# Editing a minibinder against a Bacillaceae intracellular proteinase inhibitor

The binder covers a surface made of β-strands and neighboring loops, where aromatic and aliphatic side chains lie among lysines and exposed backbone groups. This surface belongs to the target, an intracellular proteinase inhibitor from Bacillaceae. The binder is a 68-residue miniprotein.

Target sequence: MKDNGKKLRKVNGSVNPNHRQELKTSLIKKEDPNEITFIYEVQNIGNEDIFLQFPSAKIYDYELFTNKGKLVYRYSDGKMFAQVIKNVMLPARKSLHFTTETLPPLDKGQYSIIMWIAARGMDSHKEKLNFTID

Starting binder sequence: MIFEYFYDEELTEEEIIEKMKKEEGYELVDAEVQEDEDDEEYSVAFAIYKINDNSYYLAAFEFKKKED

Here is the predicted structure of the unmutated complex.
Amino acid sequence: MKDNGKKLRKVNGSVNPNHRQELKTSLIKKEDPNEITFIYEVQNIGNEDIFLQFPSAKIYDYELFTNKGKLVYRYSDGKMFAQVIKNVMLPARKSLHFTTETLPPLDKGQYSIIMWIAARGMDSHKEKLNFTID
Amino acid sequence: MIFEYFYDEELTEEEIIEKMKKEEGYELVDAEVQEDEDDEEYSVAFAIYKINDNSYYLAAFEFKKKED
Repeated sequence: MKDNGKKLRKVNGSVNPNHRQELKTSLIKKEDPNEITFIYEVQNIGNEDIFLQFPSAKIYDYELFTNKGKLVYRYSDGKMFAQVIKNVMLPARKSLHFTTETLPPLDKGQYSIIMWIAARGMDSHKEKLNFTID
Repeated sequence: MIFEYFYDEELTEEEIIEKMKKEEGYELVDAEVQEDEDDEEYSVAFAIYKINDNSYYLAAFEFKKKED
């Protein structure tokens, strides 16, 4: 009988931080006429497949700050994520994309976003982008 | 685009997969439904879409699972 919910009870993800050095990340803004979203990309620029482990259903998180550095929104605040483990193999030279939902309503002004994926070992791959609400 | 969850109605595995196919303009190339051991009302569906030969998109959808 196979366990349908594959929980990695003892696995703490990758223990080799050098594999994370072969990940290139970026963040871009996508504007449609009525909404703003952001796309985080992680590319495996190496020659070996890289294993990404997500310890819950939280795939990404992001934080929005005013131009004075005040936190005004965090995606994960007030949310509950299923306690499941998802393992994704990112093949050599391939990319994964992660797109936000439409941002919350914001007053006009200048902001920054910091976004990251919640896979283990991605602390050094947070991406920041400045943007304006007109 | 990522749904956080569908809570207005219960869905079977087939129904959540069909919704995932319609939700993105990309080809769905992998889907996996997992149960949340700590929350008996909700399940999570993971989806991988192919954007092109080199780029993929991972999404997760939480939903109320209808018993089959």

All structures and outcomes described here are computed predictions, and none comes from an experiment.

At the start, the binder's fourth strand pairs with the backbone of target Ser95 and His97, while its second and third strands face target Val84 and Lys86. Each candidate is made from the best design so far, called the baseline, and compared with it. Edits are always to the binder.

## I2V

Binder Ile2, in the N-terminal loop, rests against target Tyr60, and valine shortens it by one carbon. Predicted binding is essentially unchanged, so the baseline stays. Val2 makes no lasting contact, which suggests that this touch on Tyr60 contributes little in the starting design.

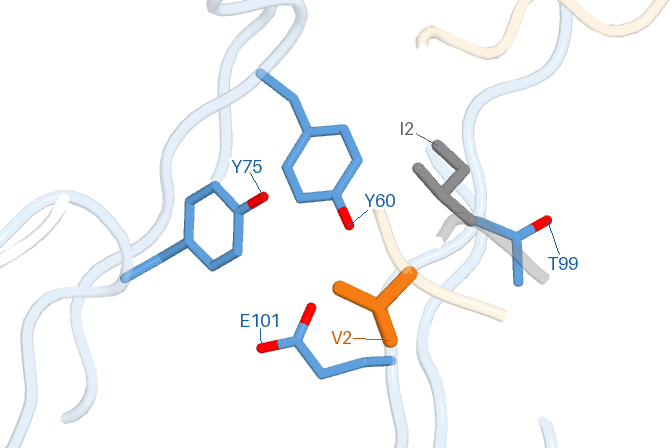
The I2V edit, with the old side chain in gray, the new one in orange, and target Tyr60, Tyr75, Thr99 and Glu101 in blue. Dashes in these pictures mark polar contacts in a single prediction; some don't hold up in repeat predictions, and the text doesn't count them.

## D36K

Lysine replaces binder Asp36, a loop residue that lies against target Ala82 and hydrogen-bonds to the backbone of target Gln83. The edit is computed to be unfavorable. The candidate has no reliable placement on the target, so its contacts are unknown. A long, positive side chain probably cannot reproduce aspartate's short-range hydrogen bond.

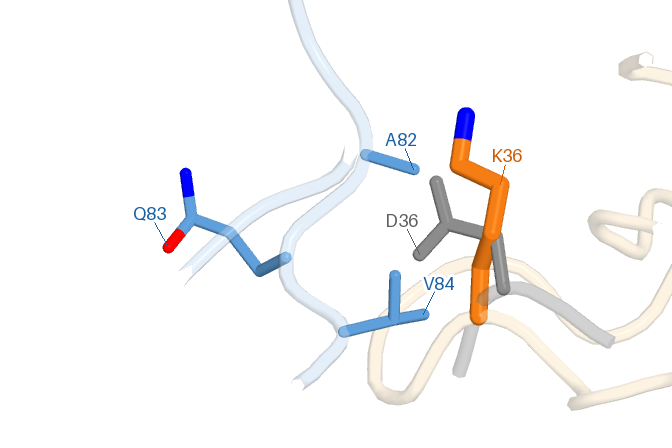
D36K beside target Ala82, Gln83 and Val84.

## E32L

On the second strand, binder Glu32 forms a salt bridge with target Lys86. With leucine there, the candidate is predicted to bind more weakly. Its position on the target is uncertain, but leucine carries no charge, so loss of the ion pair is the likely cost.

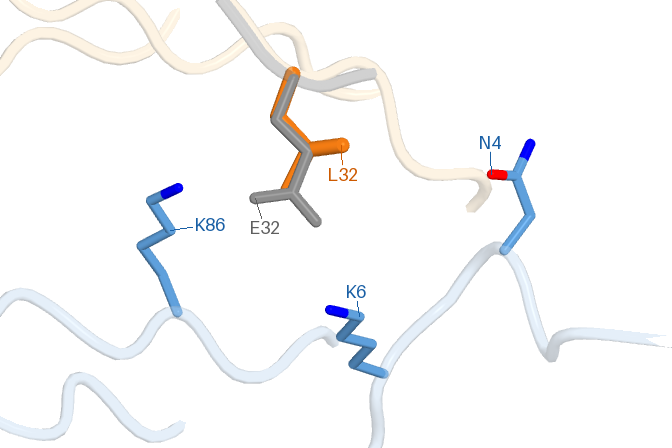
E32L laid onto the baseline's pose, near target Asn4, Lys6 and Lys86.

## F46L

Binder Phe46, on the third strand, presses against target Val84 and Lys86. Exchanging it for leucine is computed to be strongly unfavorable, and no trustworthy complex emerges. Both side chains are hydrophobic, so the ring's size and flat shape appear to matter here.

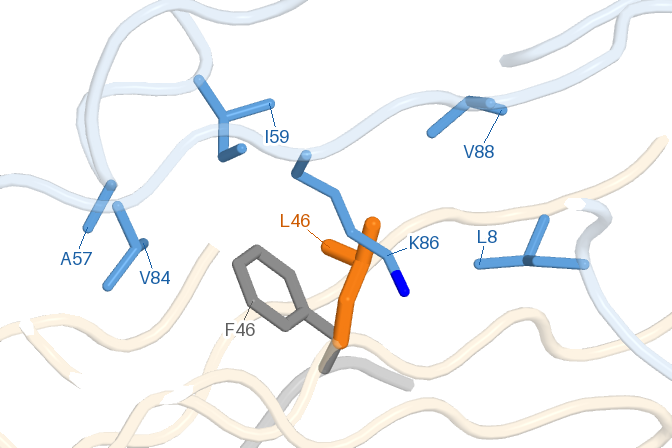
F46L among target Ala57, Ile59, Val84, Lys86 and Val88.

## E37M

Methionine replaces binder Glu37, a loop residue with no consistent target contact. This candidate is predicted to bind more tightly and becomes the baseline.

Met37 lies against target Gln83 and Val84 and forms a backbone-to-backbone hydrogen bond with Gln83. Elsewhere, binder Phe3 gains contact with target Phe81, and binder Leu58 gains a backbone hydrogen bond with target His97. Binder Val44 and Leu58 lose touch with target Val84 and Val88, respectively. A flexible, nonpolar side chain plausibly helps the loop settle close enough for the backbones to pair.

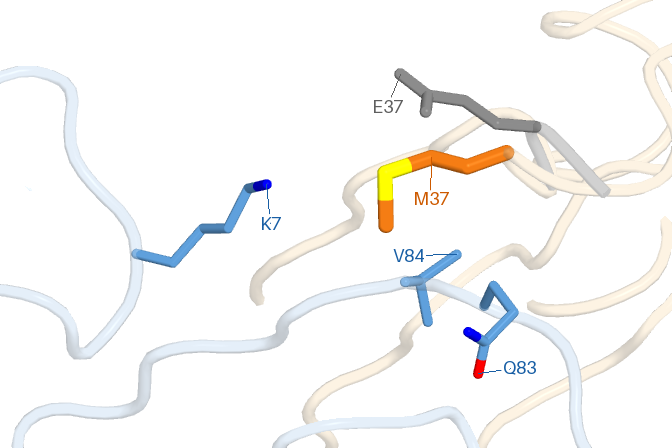
E37M with target Lys7, Gln83 and Val84.

## D30R and I51L

Binder Asp30, on the second strand and without a regular partner, becomes arginine. Binder Ile51, which touches target His97 from the third strand, becomes leucine. Together they are computed to be strongly unfavorable, leaving the binding arrangement unresolved. Added positive charge near target Lys86 or the loss of a strand-favoring β-branched residue could be responsible.

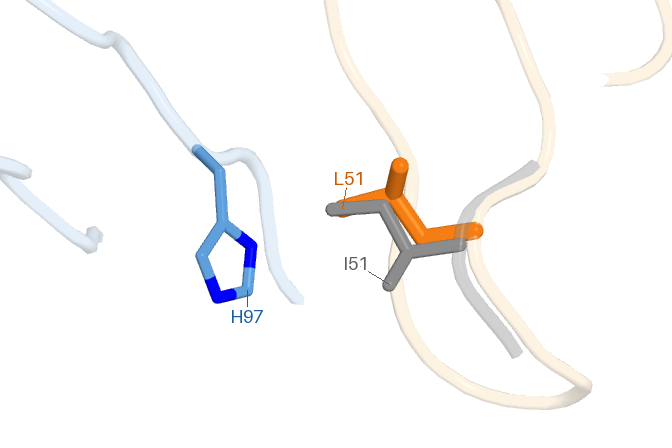
I51L next to target His97.

## E32I and D36V

Two acidic binder residues turn nonpolar: Glu32, the partner of target Lys86, and Asp36, which meets target Ala82 and the Gln83 backbone. The candidate is predicted to bind much more weakly and cannot be placed with confidence. Neither new side chain can make its predecessor's polar interaction, a likely cost that agrees with the earlier single edits at these positions.

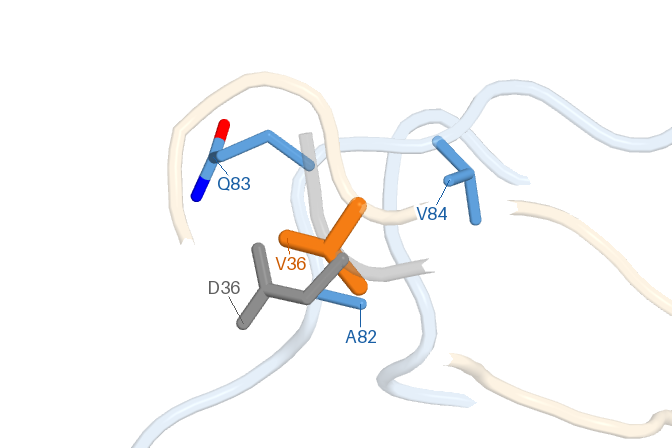
D36V with target Ala82, Gln83 and Val84.

## M1F and F46A

Binder Met1, which touches target Tyr60 and hydrogen-bonds to it through its own backbone, becomes phenylalanine. Binder Phe46, now against target Ile59, Val84 and Lys86, becomes alanine. The pair is computed to be highly unfavorable, with no dependable structure for the complex. Given F46L, removing the ring at position 46 may be explanation enough, although the effect of M1F is not isolated.

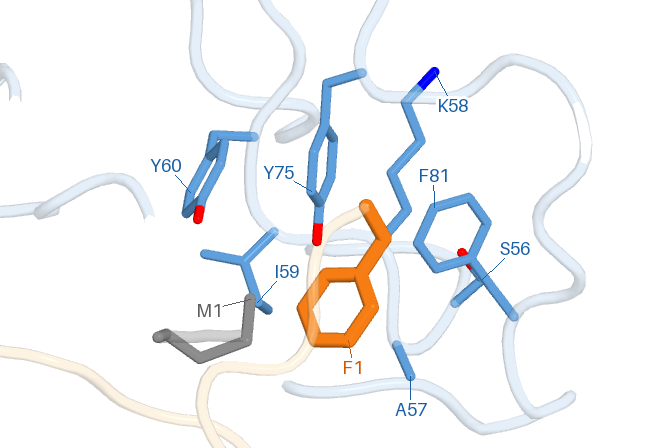
M1F laid onto the baseline's pose, near target Ile59, Tyr60, Tyr75 and Phe81.

## D36E and L58W

Binder Asp36, at target Ala82 and Gln83, grows by one carbon. Tryptophan replaces binder Leu58, which sits on the fourth strand against target Phe54, Ile59 and Phe98 and pairs with the His97 backbone. Much weaker binding is predicted, and the new contacts cannot be read reliably. Tryptophan may crowd the hydrophobic patch, glutamate may overshoot its hydrogen bond, or both.

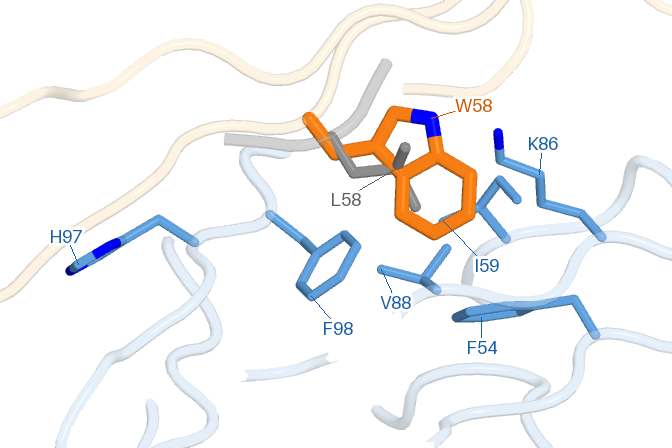
L58W among target Phe54, Ile59, Val88, His97 and Phe98.

## F3H and D30E

On the first strand, binder Phe3 touches target Ala57 and Phe81 and becomes histidine. Binder Asp30, still without a partner, becomes glutamate. The combination is computed to be favorable, and both edits join E37M in the baseline.

His3 keeps contact with target Phe81 and adds a hydrogen bond to target Tyr75, while Glu30 forms a salt bridge with target Lys86. Binder Met1 also gains contact with target Glu101, and binder Ile2 with target Ile59 and Tyr60. Histidine offers a ring with a polar edge, and glutamate's extra carbon probably supplies the reach that aspartate lacks. Either edit could account for the gain.

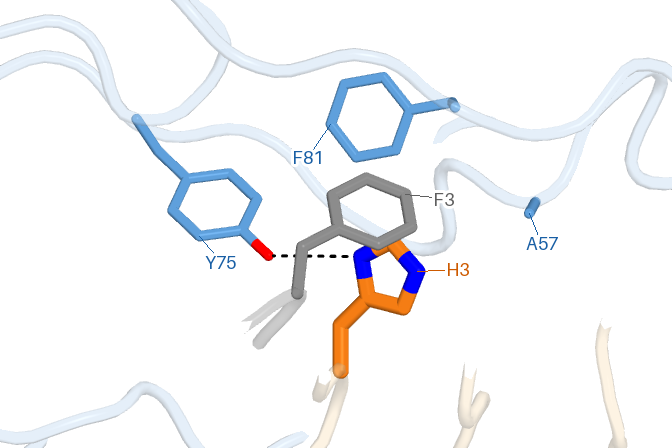
F3H with target Ala57, Tyr75 and Phe81, the earlier binder laid onto the new pose.

## E30A and E62F

Alanine replaces binder Glu30, the new partner of target Lys86. Phenylalanine replaces binder Glu62, a fourth-strand residue that touches target Ala82 and hydrogen-bonds to its backbone. The candidate is predicted to bind far more weakly, without a well-defined pose. Both edits remove a carboxylate engaged with the target, and this candidate cannot separate their costs.

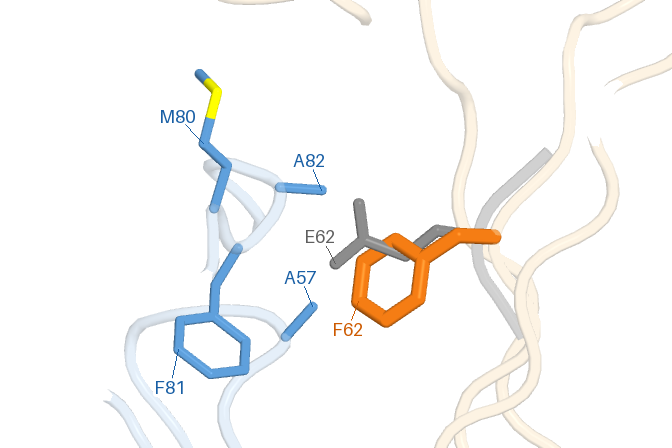
E62F laid onto the baseline's pose, near target Ala57, Met80, Phe81 and Ala82.

## L58K

Binder Leu58 now nestles among target Phe54, Ile59, Val88 and Phe98. Lysine in its place is computed to be strongly unfavorable. No convincing complex results, probably because burying a charge among nonpolar side chains strips away its water without offering a partner.

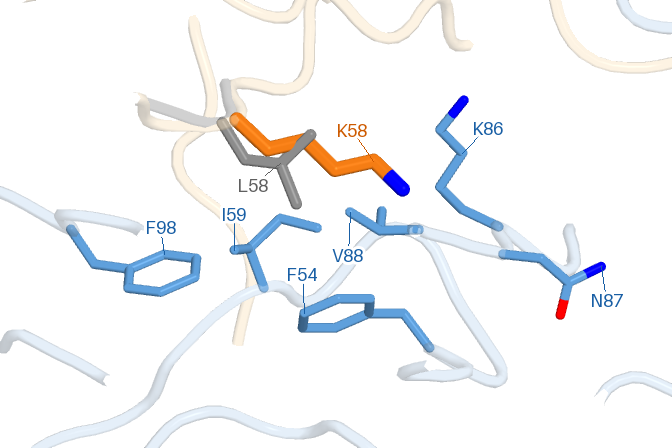
L58K laid onto the baseline's pose, among target Phe54, Ile59, Val88 and Phe98.

## I2L and E30K

Binder Ile2, now touching target Ile59, Tyr60, Phe98 and Thr99, becomes leucine, and binder Glu30, paired with target Lys86, becomes lysine. This candidate is predicted to bind more weakly. Leu2 keeps the same neighbors, but Lys30 has no stable contact, and binder Tyr57 loses target His97. The broken salt bridge is the likelier cause, though neither edit is tested alone.

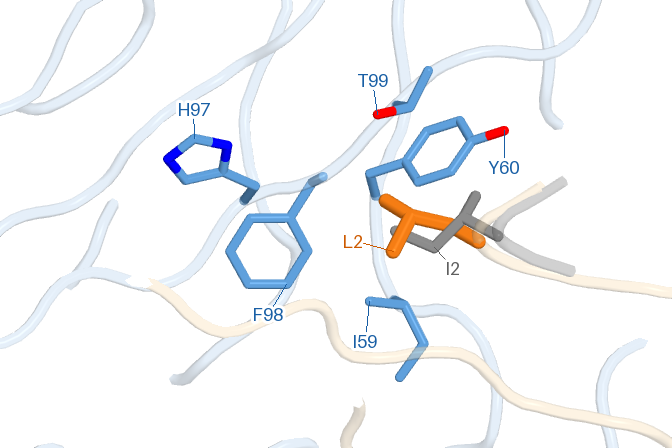
I2L with target Ile59, Tyr60, Phe98 and Thr99.

## E62F

Binder Glu62, hydrogen-bonded to the backbone of target Ala82, now becomes phenylalanine on its own. The edit is computed to be strongly unfavorable. Phe62 touches target Ala57 and Ala82, but the hydrogen bond is gone. Binder Met1, Ile2 and His3 also lose contact with target Glu101, Phe98 and Phe81, respectively. Nonpolar contact seems a poor substitute for the polar bond, and this edit could by itself explain the result of pairing it with E30A.

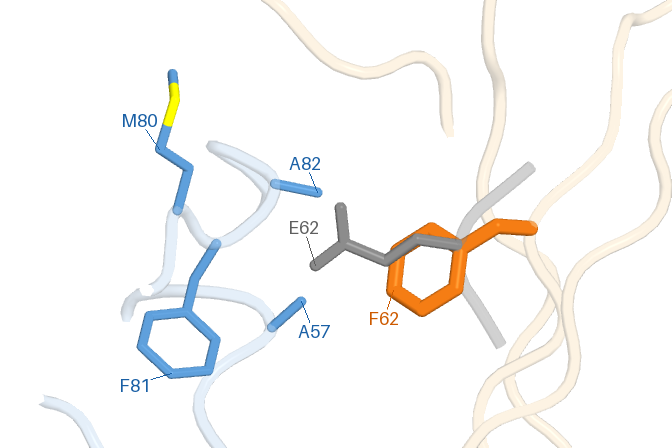
E62F beside target Ala57, Met80, Phe81 and Ala82.

## I51Y and Y56F

Tyrosine replaces binder Ile51, which rests on target His97. Phenylalanine replaces binder Tyr56, whose backbone pairs with target Ser95 and His97. The prediction is for weaker binding. Those contacts persist and Phe56 touches target Lys94, while binder Met1 and Tyr57 lose target Glu101 and Thr99, respectively. The contacts at the edited positions do not explain the result.

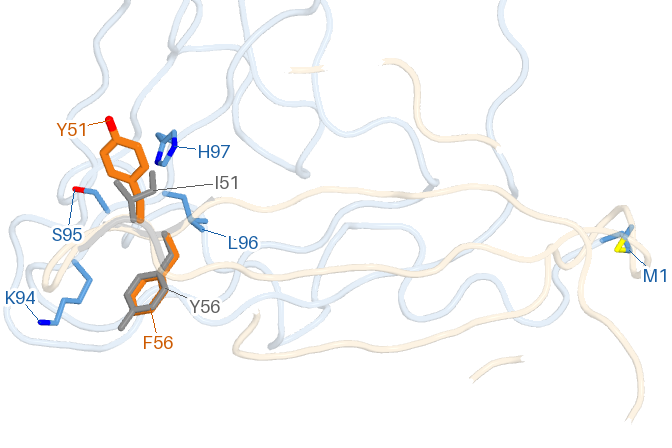
Y56F and I51Y along target Lys94, Ser95, Leu96 and His97.

## D36N and M37F

Binder Asp36, at target Ala82 and the Gln83 backbone, becomes asparagine. Binder Met37, which lies on target Gln83 and Val84 and pairs with the Gln83 backbone, becomes phenylalanine. The edits are computed to be highly unfavorable.

Asn36 preserves aspartate's contacts, whereas Phe37 only grazes Gln83. Binder Tyr5 loses its hydrogen bond to the backbone of target Met80, and binder Met1 and Tyr57 lose target Glu101 and Thr99. The rigid ring may fit poorly, although the missing charge at position 36 could also matter.

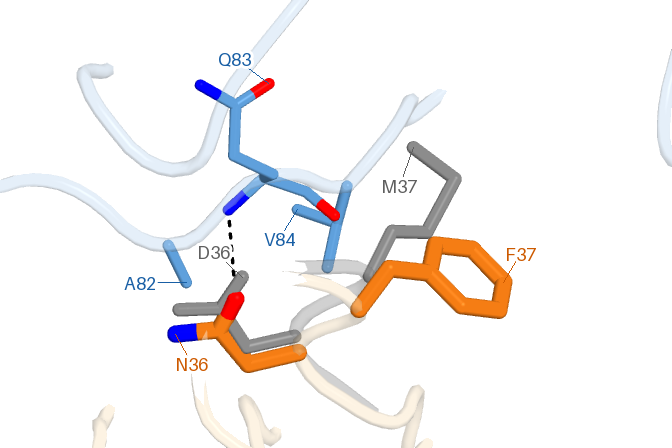
D36N and M37F with target Ala82, Gln83 and Val84.

## Q34L

On the second strand, binder Gln34 touches target Val84 and hydrogen-bonds to the backbone of target Ile85. With leucine there, the candidate is predicted to bind more tightly and becomes the baseline. Leu34 lies against target Val84 and Lys86. The hydrogen bond disappears, as does the contact of binder Met1 with target Glu101. Covering valine and the aliphatic stem of lysine probably gains more than the polar bond provides.

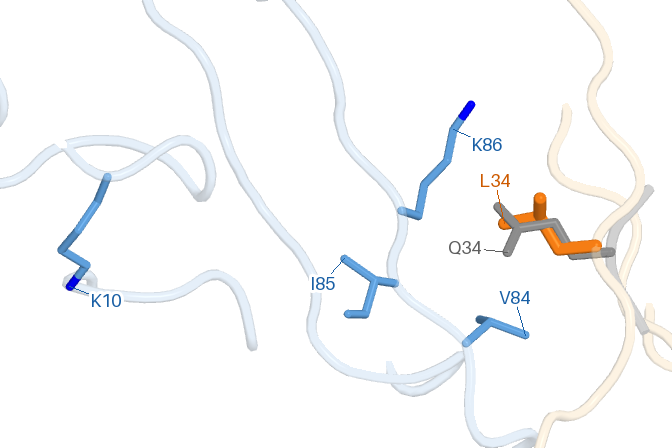
Q34L with target Lys10, Val84, Ile85 and Lys86.

## The resulting design

The best design carries F3H, D30E, Q34L and E37M. It is predicted to bind far more tightly than the starting design, and its interface is modelled with confidence.

Final binder sequence: MIHEYFYDEELTEEEIIEKMKKEEGYELVEAEVLEDMDDEEYSVAFAIYKINDNSYYLAAFEFKKKED

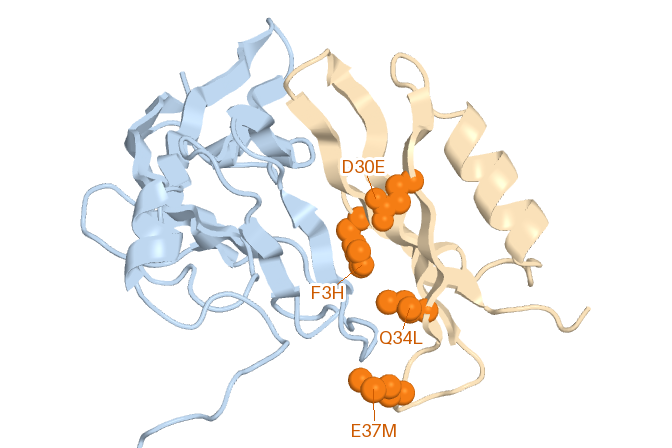
The whole final complex, with the target in pale blue, the binder in pale orange, and side chains that differ from the start as orange spheres.

## What this target wants from a binder

The predictions favor a hydrophobic center with closely matched shapes. Binder Phe46 covers target Ala57, Ile59, Val84 and Lys86, and binder Leu58 fits among target Phe54, Ile59, Val88 and Phe98. Leucine at binder position 34 and methionine at 37 extend the nonpolar cover around target Val84.

Around that center, they favor specific polar partners: binder Glu32 for target Lys86, and binder Asp36 and Glu62 for the backbones of target Gln83 and Ala82, respectively. Binder His3 and Glu30 are favored as a pair, though neither the His3 hydrogen bond nor the Glu30 salt bridge persists in the final model. Backbone pairing from binder Asn54 and Tyr56 to the target strand at Ser95 and His97 is present in both the starting and final designs.

The predictions argue against shrinking binder Phe46, putting lysine at 36 or 58, and trading the carboxylates at 32 or 62 for nonpolar groups. Positive charge at 30, bulky rings at 37 or 58, and the edits at 51 and 56 also call for caution, although that evidence comes only from paired edits.